A single tryptophan sits in a loop of glutaredoxin-related protein 5, a mitochondrial protein from Bursaphelenchus xylophilus and the target of this nanobody. The structures and outcomes that follow are computed rather than measured, and may not reflect real binding.

Target sequence: MLRQLFSIAVSQGRRFATTPQLLGNLSPQLKSKIQGLVDQGDVVLFMKGSPEQPMCGFSKTAKMILEFHQIPFKSVDVLVDEDVRNGIKEYSDWPTIPQLYVKGQFVGGSDILLQMHKDGELTEMFQSHGIKSKFSDQDK

Starting nanobody: QVQLVESGGGLVQPGRSLRLSCAASGYKLHLHVTAWYRQAPGKQRELVASIYPGGITKYADSVKGRFTISRDNGKNTVYLQMNSLKPEDTAVYYCNVNTGGYWGQGTQVTVSS

Predicted structure:
């Protein structure tokens, strides 16, 4: 019964989420932990430090961009858990911190966020996920 | 609404090349992670290549050095250049846009002598 429900959970919409080549050496337990962290909210930022005390300039830049746009987010401080710090890089196949996840999907790091912010495209990106920001001009 | 249309598949001999296209409407592809997946008969669908906002690309080990993903933002189209094709590359290739639901109908690639 429980195995059937778990197998059904990897159906149409979740097959690509369970079949992405996470080619790193993630244990099933660590993969499940990281997936839970990624899914804890609509917007999740893996960063060095906390939003109150960012511990590197790239993490600070990412959090400041999200705050400027008034995007609610959850954060994960990778400095408190080395397995998560290394595992999230394997999970996304992205070698650096910070990492932004939106609706469970990896979007990028601070350089991608900054580029989209400078190009004026970040509001539209969040709107495409159904996420309202400060600069949304769509009818509410 | 998002529509993705794949094209460019076909029957080719081993060692030849094909270029797949994924044209999108309703979505600006450069704002999202776009990927090519493939599914061979009797196998699970697998990720082949991804292109991120800002242009960073990633590849499955089985295609590194042979396949190149690219994007033309003006045409809102993502491409997969497939060189040095092998019989093992035979599959239906699917375009997918990040956010968990937008797939094309797929385009068949068959590599056979």
């Amino acid at each position: 019964m429980l195995r059937q429900l778990f197998s059904i959970a990897v159906s149409q919409g979740r097959r690509f989420a369970t079949t992405p080549q996470l080619l790193g050496n993630l244990s099933p337990q660590l993969k499940s932990k990281i997936q839970g962290l990624v899914d804890q909210g609509d917007v999740v930022l893996f960063m060095k430090g906390s939003p109150e005390q960012p511990m590197c300039g790239f993490s600070k830049t990412a959090k400041m961009i999200l705050e400027f746009h008034q995007i609610p987010f959850k954060s994960v401080d990778v400095l408190v858990d080395e397995d998560v710090r290394n595992g999230i890089k394997e999970y996304s196949d992205w070698p650096t911190i910070p990492q932004l996840y939106v609706k469970g999907q990896f979007v990028g790091g601070s350089d991608i966020l900054l580029q989209m912010h400078k190009d004026g495209e970040l509001t539209e990106m969040f709107q495409s996920h159904g996420i309202k920001s400060k600069f949304s001009d769509q009818d509410k | 609404q998002v529509q993705l249309v794949e094209s460019g598949g076909g029957l080719v001999q081993p060692g030849r090349s094909l270029r797949l296209s994924c044209a999108a409407s309703g979505y600006k592809l450069h704002l999202h992670v776009t990927a090519w997946y493939r599914q061979a008969p009797g196998k699970q669908r697998e990720l082949v290549a991804s292109i991120y906002p800002g242009g960073i690309t990633k590849y499955a080990d089985s295609v590194k050095g042979r396949f190149t993903i690219s994007r033309d933002n003006g045409k809102n189209t993502v491409y997969l250049q497939m060189n040095s094709l092998k019989p093992e590359d035979t599959a239906v290739y699917y375009c997918n846009v990040n956010t968990g639901g937008y797939w094309g109908q797929g385009t068949q690639v068959t590599v056979s002598s």

Residues are numbered sequentially along each chain, not by an antibody scheme. Every substitution is in the nanobody, and each mutant is built on and compared with the current lead, the best design so far. The starting design has no reliable pose on the target.

Mutant H30R raises predicted affinity and becomes the current lead. With histidine at this CDR1 position there is no pose to inspect. Arginine, longer and dependably positive, forms salt bridges with the target's helical E121 and E124, which probably anchor the loop.

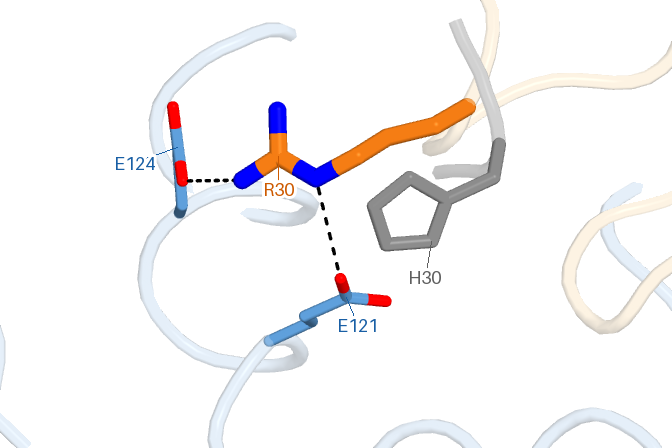
H30R beside target E121 and E124, with the old side chain gray, the new one orange and target residues blue. Throughout, dashed lines are the polar contacts of just the one model drawn; only those that persist from model to model count as bonds in the text.

The predicted effect of G101N on binding is negative, so glycine stays. In CDR3, G101 only grazes target F16, and with asparagine the complex has no reliable pose. The loop may need glycine's backbone freedom.

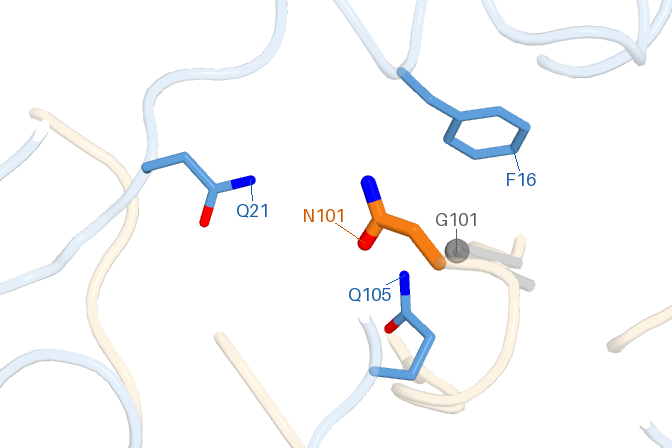
G101N laid onto the earlier pose, with target F16, Q21 and Q105.

T99H brings a computed gain in complex formation and is carried forward. The CDR3 threonine rests on target Q105, whereas histidine lies against target F106, where ring-to-ring packing may help. Framework Y37 also gains a hydrogen bond to target D93.

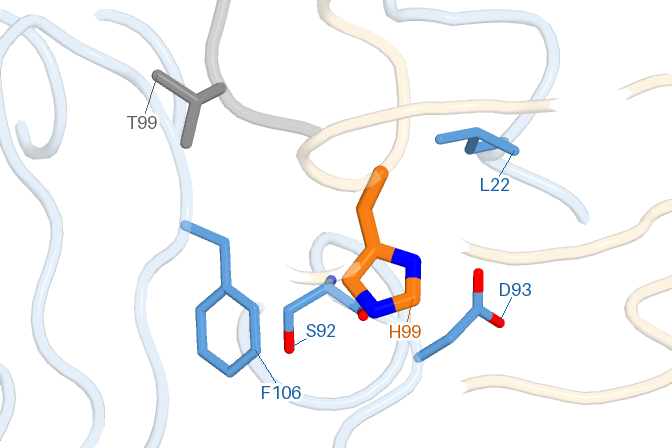
T99H with target L22, S92, D93 and F106, the old binder laid onto the new pose.

The I56T variant is expected to bind better and is kept. The CDR2 isoleucine packs against target I112, while the smaller, polar threonine makes no steady contact. That loss does not explain the gain, but binder L31 now reaches target M116, which may contribute.

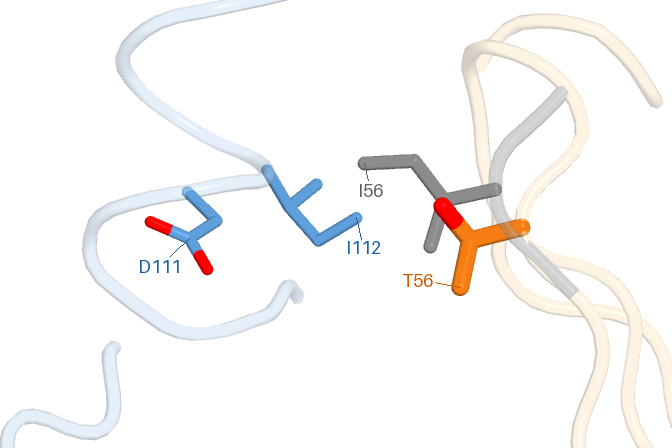
I56T near target D111 and I112.

Following K58R+G100P, the nanobody is predicted to bind more tightly, and both substitutions are retained. In CDR2, lysine rests on the target's tryptophan, W94; arginine, with its broad, flat tip, covers target P95 too. In CDR3, glycine has no steady partner, while proline brushes target Y91 and G104 and may stiffen the loop. The pose shifts, and binder H99 trades packing on target F106 for hydrogen bonds to the backbone of that residue and of target Y91. Neither substitution can be credited alone.

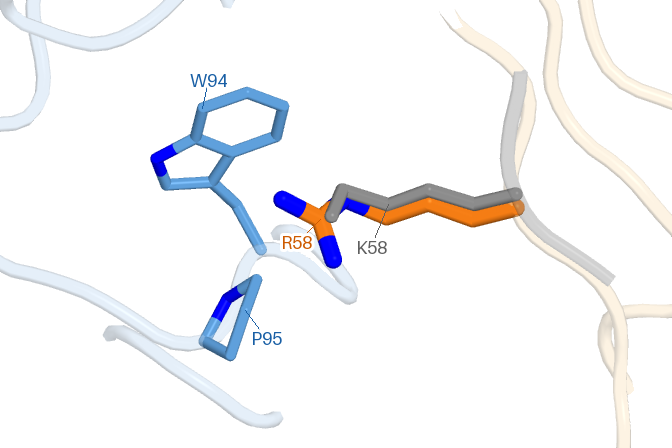
K58R with target W94 and P95.

Modelling G54F suggests poorer binding, and the current lead stands. The CDR2 glycine lightly touches target Q115, and phenylalanine packs against both it and target M116. However, the nanobody moves and its R58 leaves target W94, so the added bulk seems to cost a more useful contact.

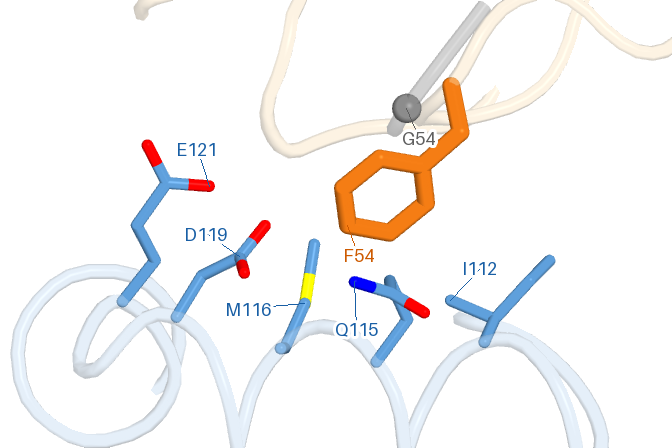
G54F among target I112, Q115, M116, D119 and E121.

Mutant Y102S lowers predicted affinity and is set aside. The CDR3 tyrosine only skims target Q105, serine has no steady contact, and the pose changes. So small a lost contact explains little; the ring may instead support the loop.

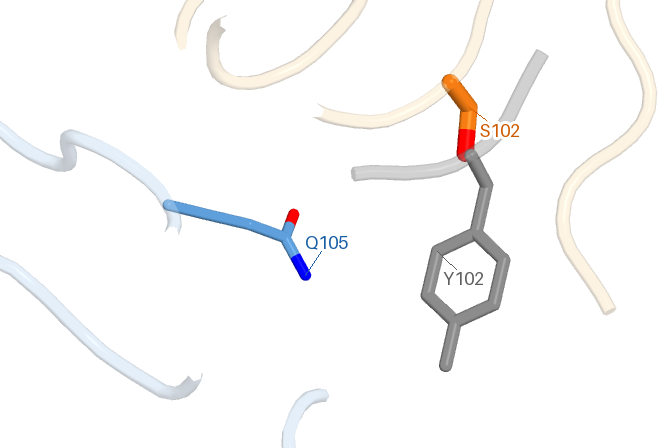
Y102S beside target Q105.

The computed effect of L31F on binding is strongly negative, and leucine remains. In CDR1, L31 nestles among target M116, E121, E124 and M125. Phenylalanine keeps all but E121, yet displaces the nanobody. Binder H32 gains a hydrogen bond to target H129, but binder Y27 loses its contacts with target Q105, S128 and H129. The rigid ring is probably too large for this niche.

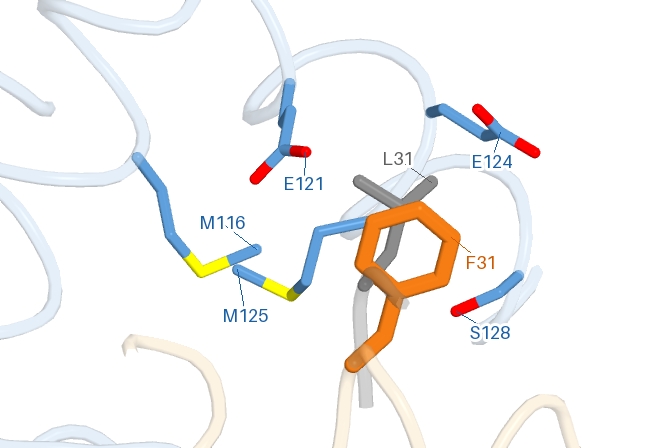
L31F among target M116, E121, E124, M125 and S128.

For V33P, the predicted consequence is a gain in binding, making it the current lead. The CDR1 valine grazes F106 and V107 on a target strand, whereas proline's compact, nonpolar ring settles on V107. As the pose adjusts, binder N98 moves its hydrogen bond from target Q105 to the backbone of target F106. A closer fit to the strand is a plausible cause.

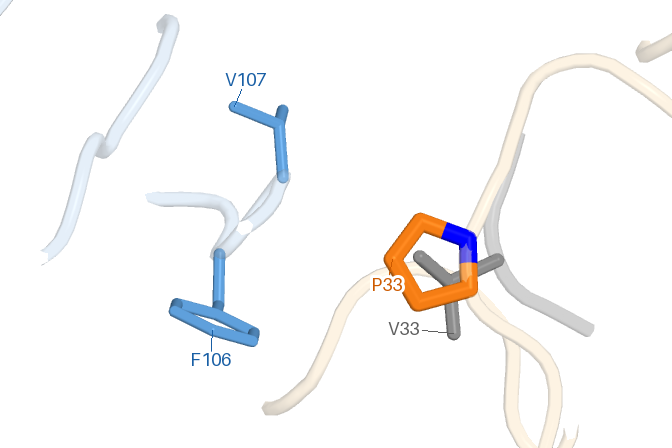
V33P with target F106 and V107.

The Y52H+G101M variant is expected to bind worse and is dropped. In CDR2, histidine packs against target W94 and I112 just as tyrosine does, though with a smaller, more polar ring. Methionine turns glycine's light touch on target Q105 into packing. Binder N98 switches its hydrogen bond from the target's F106 backbone back to Q105. Either substitution could be responsible.

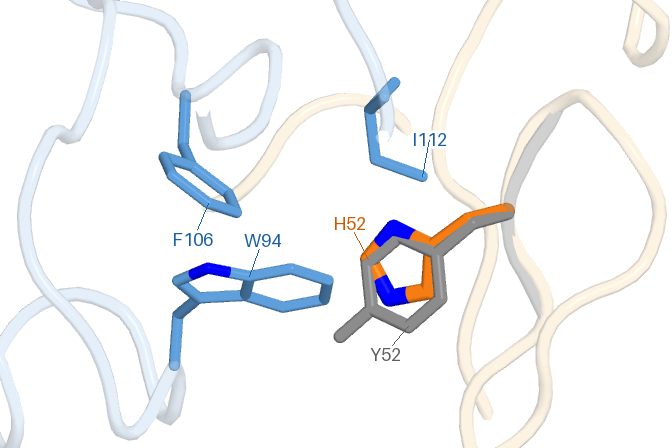
Y52H with target W94, F106 and I112, the old binder laid onto the new pose.

Following G101L, binding is predicted to weaken, so glycine again stays. Leucine also packs against target Q105, but binder Y27 loses target S128 and H129, and binder L31 loses target M116. Every replacement tried at 101 appears in a poorer mutant, suggesting that this position does best without a side chain.

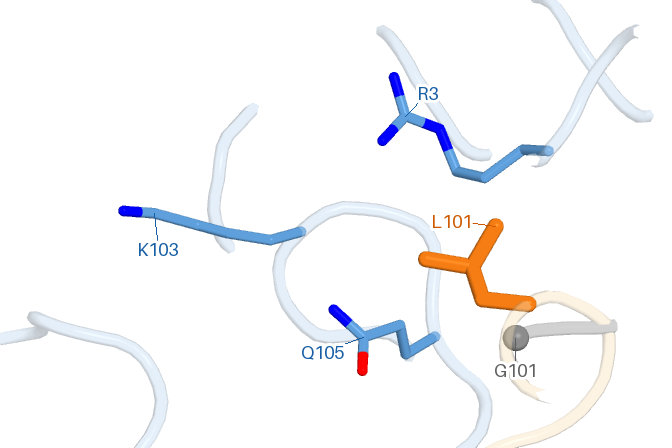
G101L with target R3, K103 and Q105, the old binder laid onto the new pose.

Modelling T56Y suggests essentially unchanged binding, and threonine is retained. Where threonine has no steady partner, tyrosine packs against target W94 and I112 in a shifted pose. As with isoleucine earlier, extra packing here brings no evident advantage.

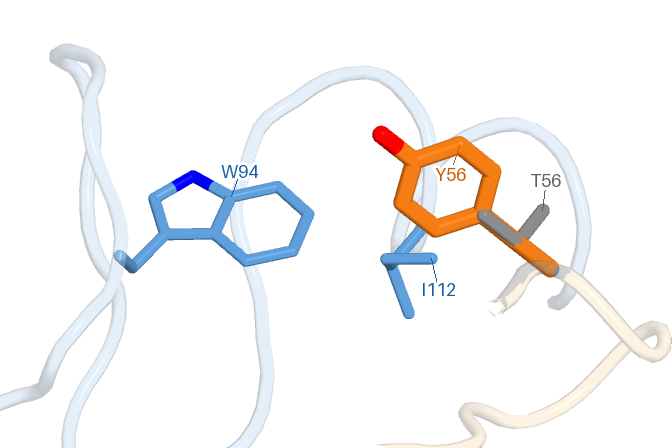
T56Y with target W94 and I112, the old binder laid onto the new pose.

Mutant N98Y lowers predicted affinity and is not kept. The CDR3 asparagine rests on target Q105 and hydrogen-bonds to the backbone of target F106. Tyrosine packs against F106 and bonds to it backbone to backbone. In the altered pose, binder H32 gains target M125 and H129, and binder Y52 gains F106. Meanwhile binder Y27 loses target S128 and H129, and binder L31 loses target M116. The gains apparently fail to cover the losses.

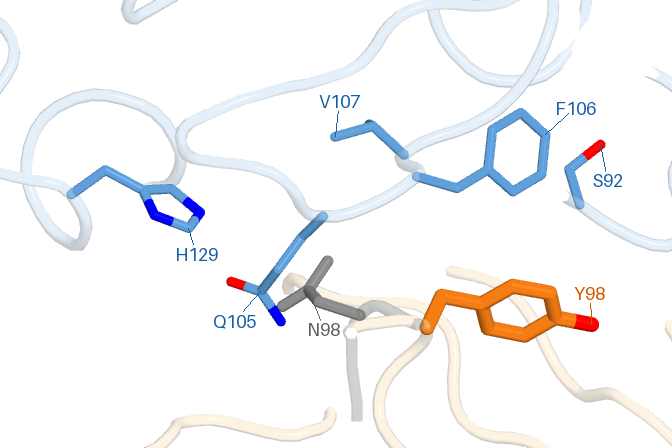
N98Y with target S92, Q105, F106, V107 and H129.

The predicted effect of R58E on binding is negative, so arginine stays. Its packing against target W94 and P95 disappears, glutamate finds no steady partner, and the pose shifts. An aromatic face generally welcomes a long cation such as lysine or arginine more than a carboxylate, which may explain the result.

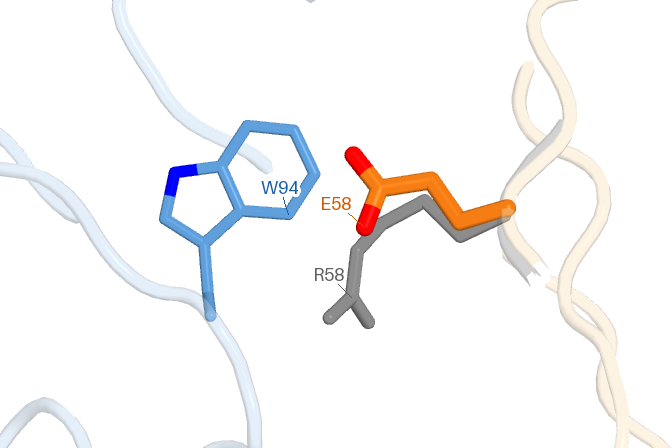
R58E near target W94, the old binder laid onto the new pose.

P100E brings a large computed loss in complex formation and is discarded. Proline only brushes target Y91 and G104, whereas glutamate packs against Y91. The nanobody repositions, and its N98 and H99 gain contacts with target Q105 and S92, respectively. However, both lose their hydrogen bonds to the target's F106 backbone, and binder Y27 loses its bond to target H129. Proline may matter mainly for the loop shape it imposes.

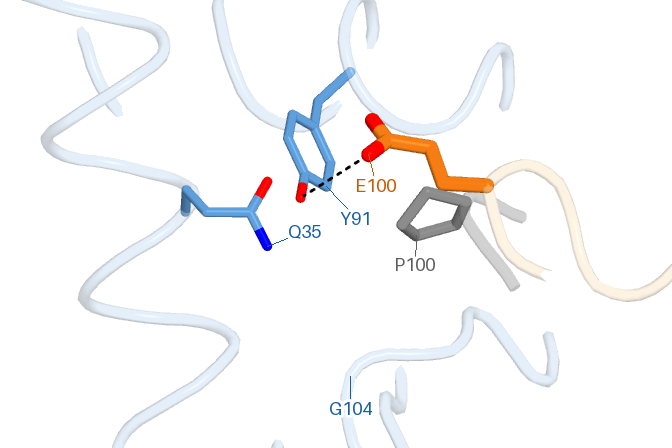
P100E with target Q35, Y91 and G104.

The N98K variant is expected to bind better and becomes the current lead. Like tyrosine, lysine gives up asparagine's packing on target Q105, lies against target F106 and bonds to it backbone to backbone. The shifted pose costs the same Y27 and L31 contacts, though binder Y27 and H32 now engage Q105. Unlike tyrosine, lysine forms a salt bridge with target D93 and a hydrogen bond to the backbone of target S92. Its charged tip probably makes the difference.

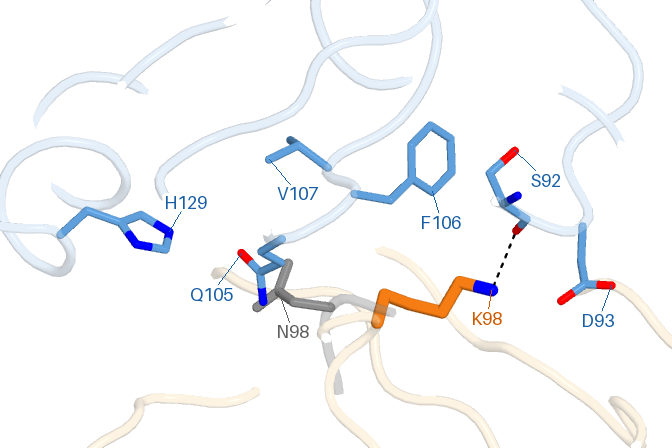
N98K with target S92, D93, Q105, F106, V107 and H129.

Following H32K, the nanobody is predicted to bind far less tightly, and histidine remains. This CDR1 histidine hydrogen-bonds to target Q105 and S128 and packs against target Q105 and H129. Lysine still packs against Q105 and bonds to S128 and H129, but loses the Q105 bond and the H129 packing. The pose moves, and binder T56 leaves target I112, which it touches in the current lead. A flexible chain seems a poor substitute for the ring, though these changes only partly explain so large a drop.

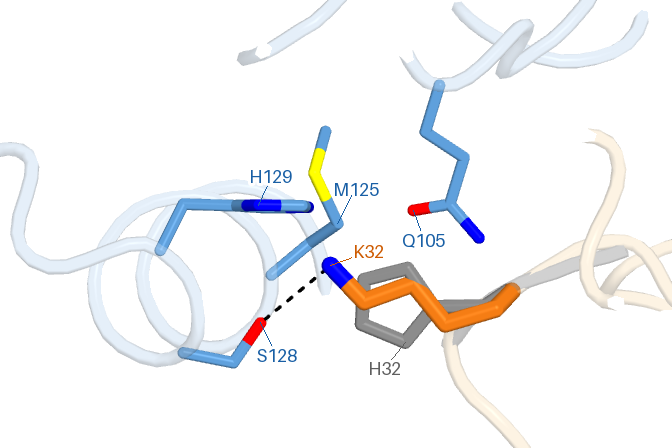
H32K with target Q105, M125, S128 and H129, the old binder laid onto the new pose.

The best design overall carries H30R+V33P+I56T+K58R+N98K+T99H+G100P. It is predicted to bind far better than the start, with a confidently modelled interface.

Final nanobody: QVQLVESGGGLVQPGRSLRLSCAASGYKLRLHPTAWYRQAPGKQRELVASIYPGGTTRYADSVKGRFTISRDNGKNTVYLQMNSLKPEDTAVYYCNVKHPGYWGQGTQVTVSS

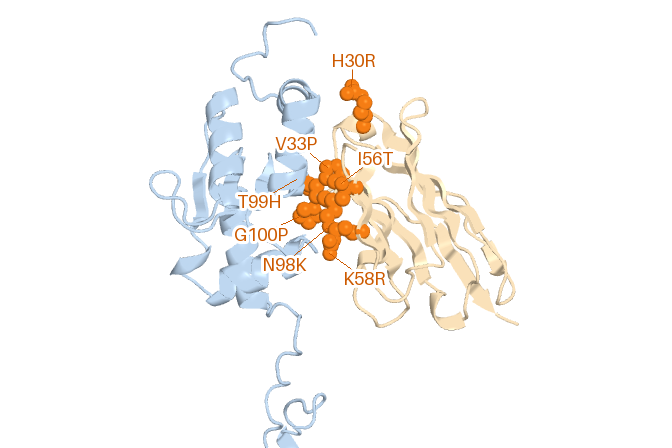
The final complex, with the target pale blue, the nanobody pale orange and side chains that differ from the start as orange spheres.

Against this target, the predictions favor positive side chains at the acidic sites: binder K28 and R30 at the helix bearing target E121 and E124, and binder K98 at target D93, which also accepts a hydrogen bond from binder Y37. Target W94 is best met by a long cation at binder 58, with binder Y52 alongside. Close fit matters elsewhere, with leucine at binder 31 against target M125, proline at 33 against target V107, and histidine at 32 among target Q105, S128 and H129. Binder residues 97 to 99 hydrogen-bond along target K103 to F106, probably helped by proline at 100 and glycine at 101.

The predictions disfavor aromatic bulk at binder 31, 54 and 98, glutamate at 58 and 100, lysine at 32, serine at 102, and the side chains tried at 101. Added packing is of little use when it pulls the nanobody away from its other contacts.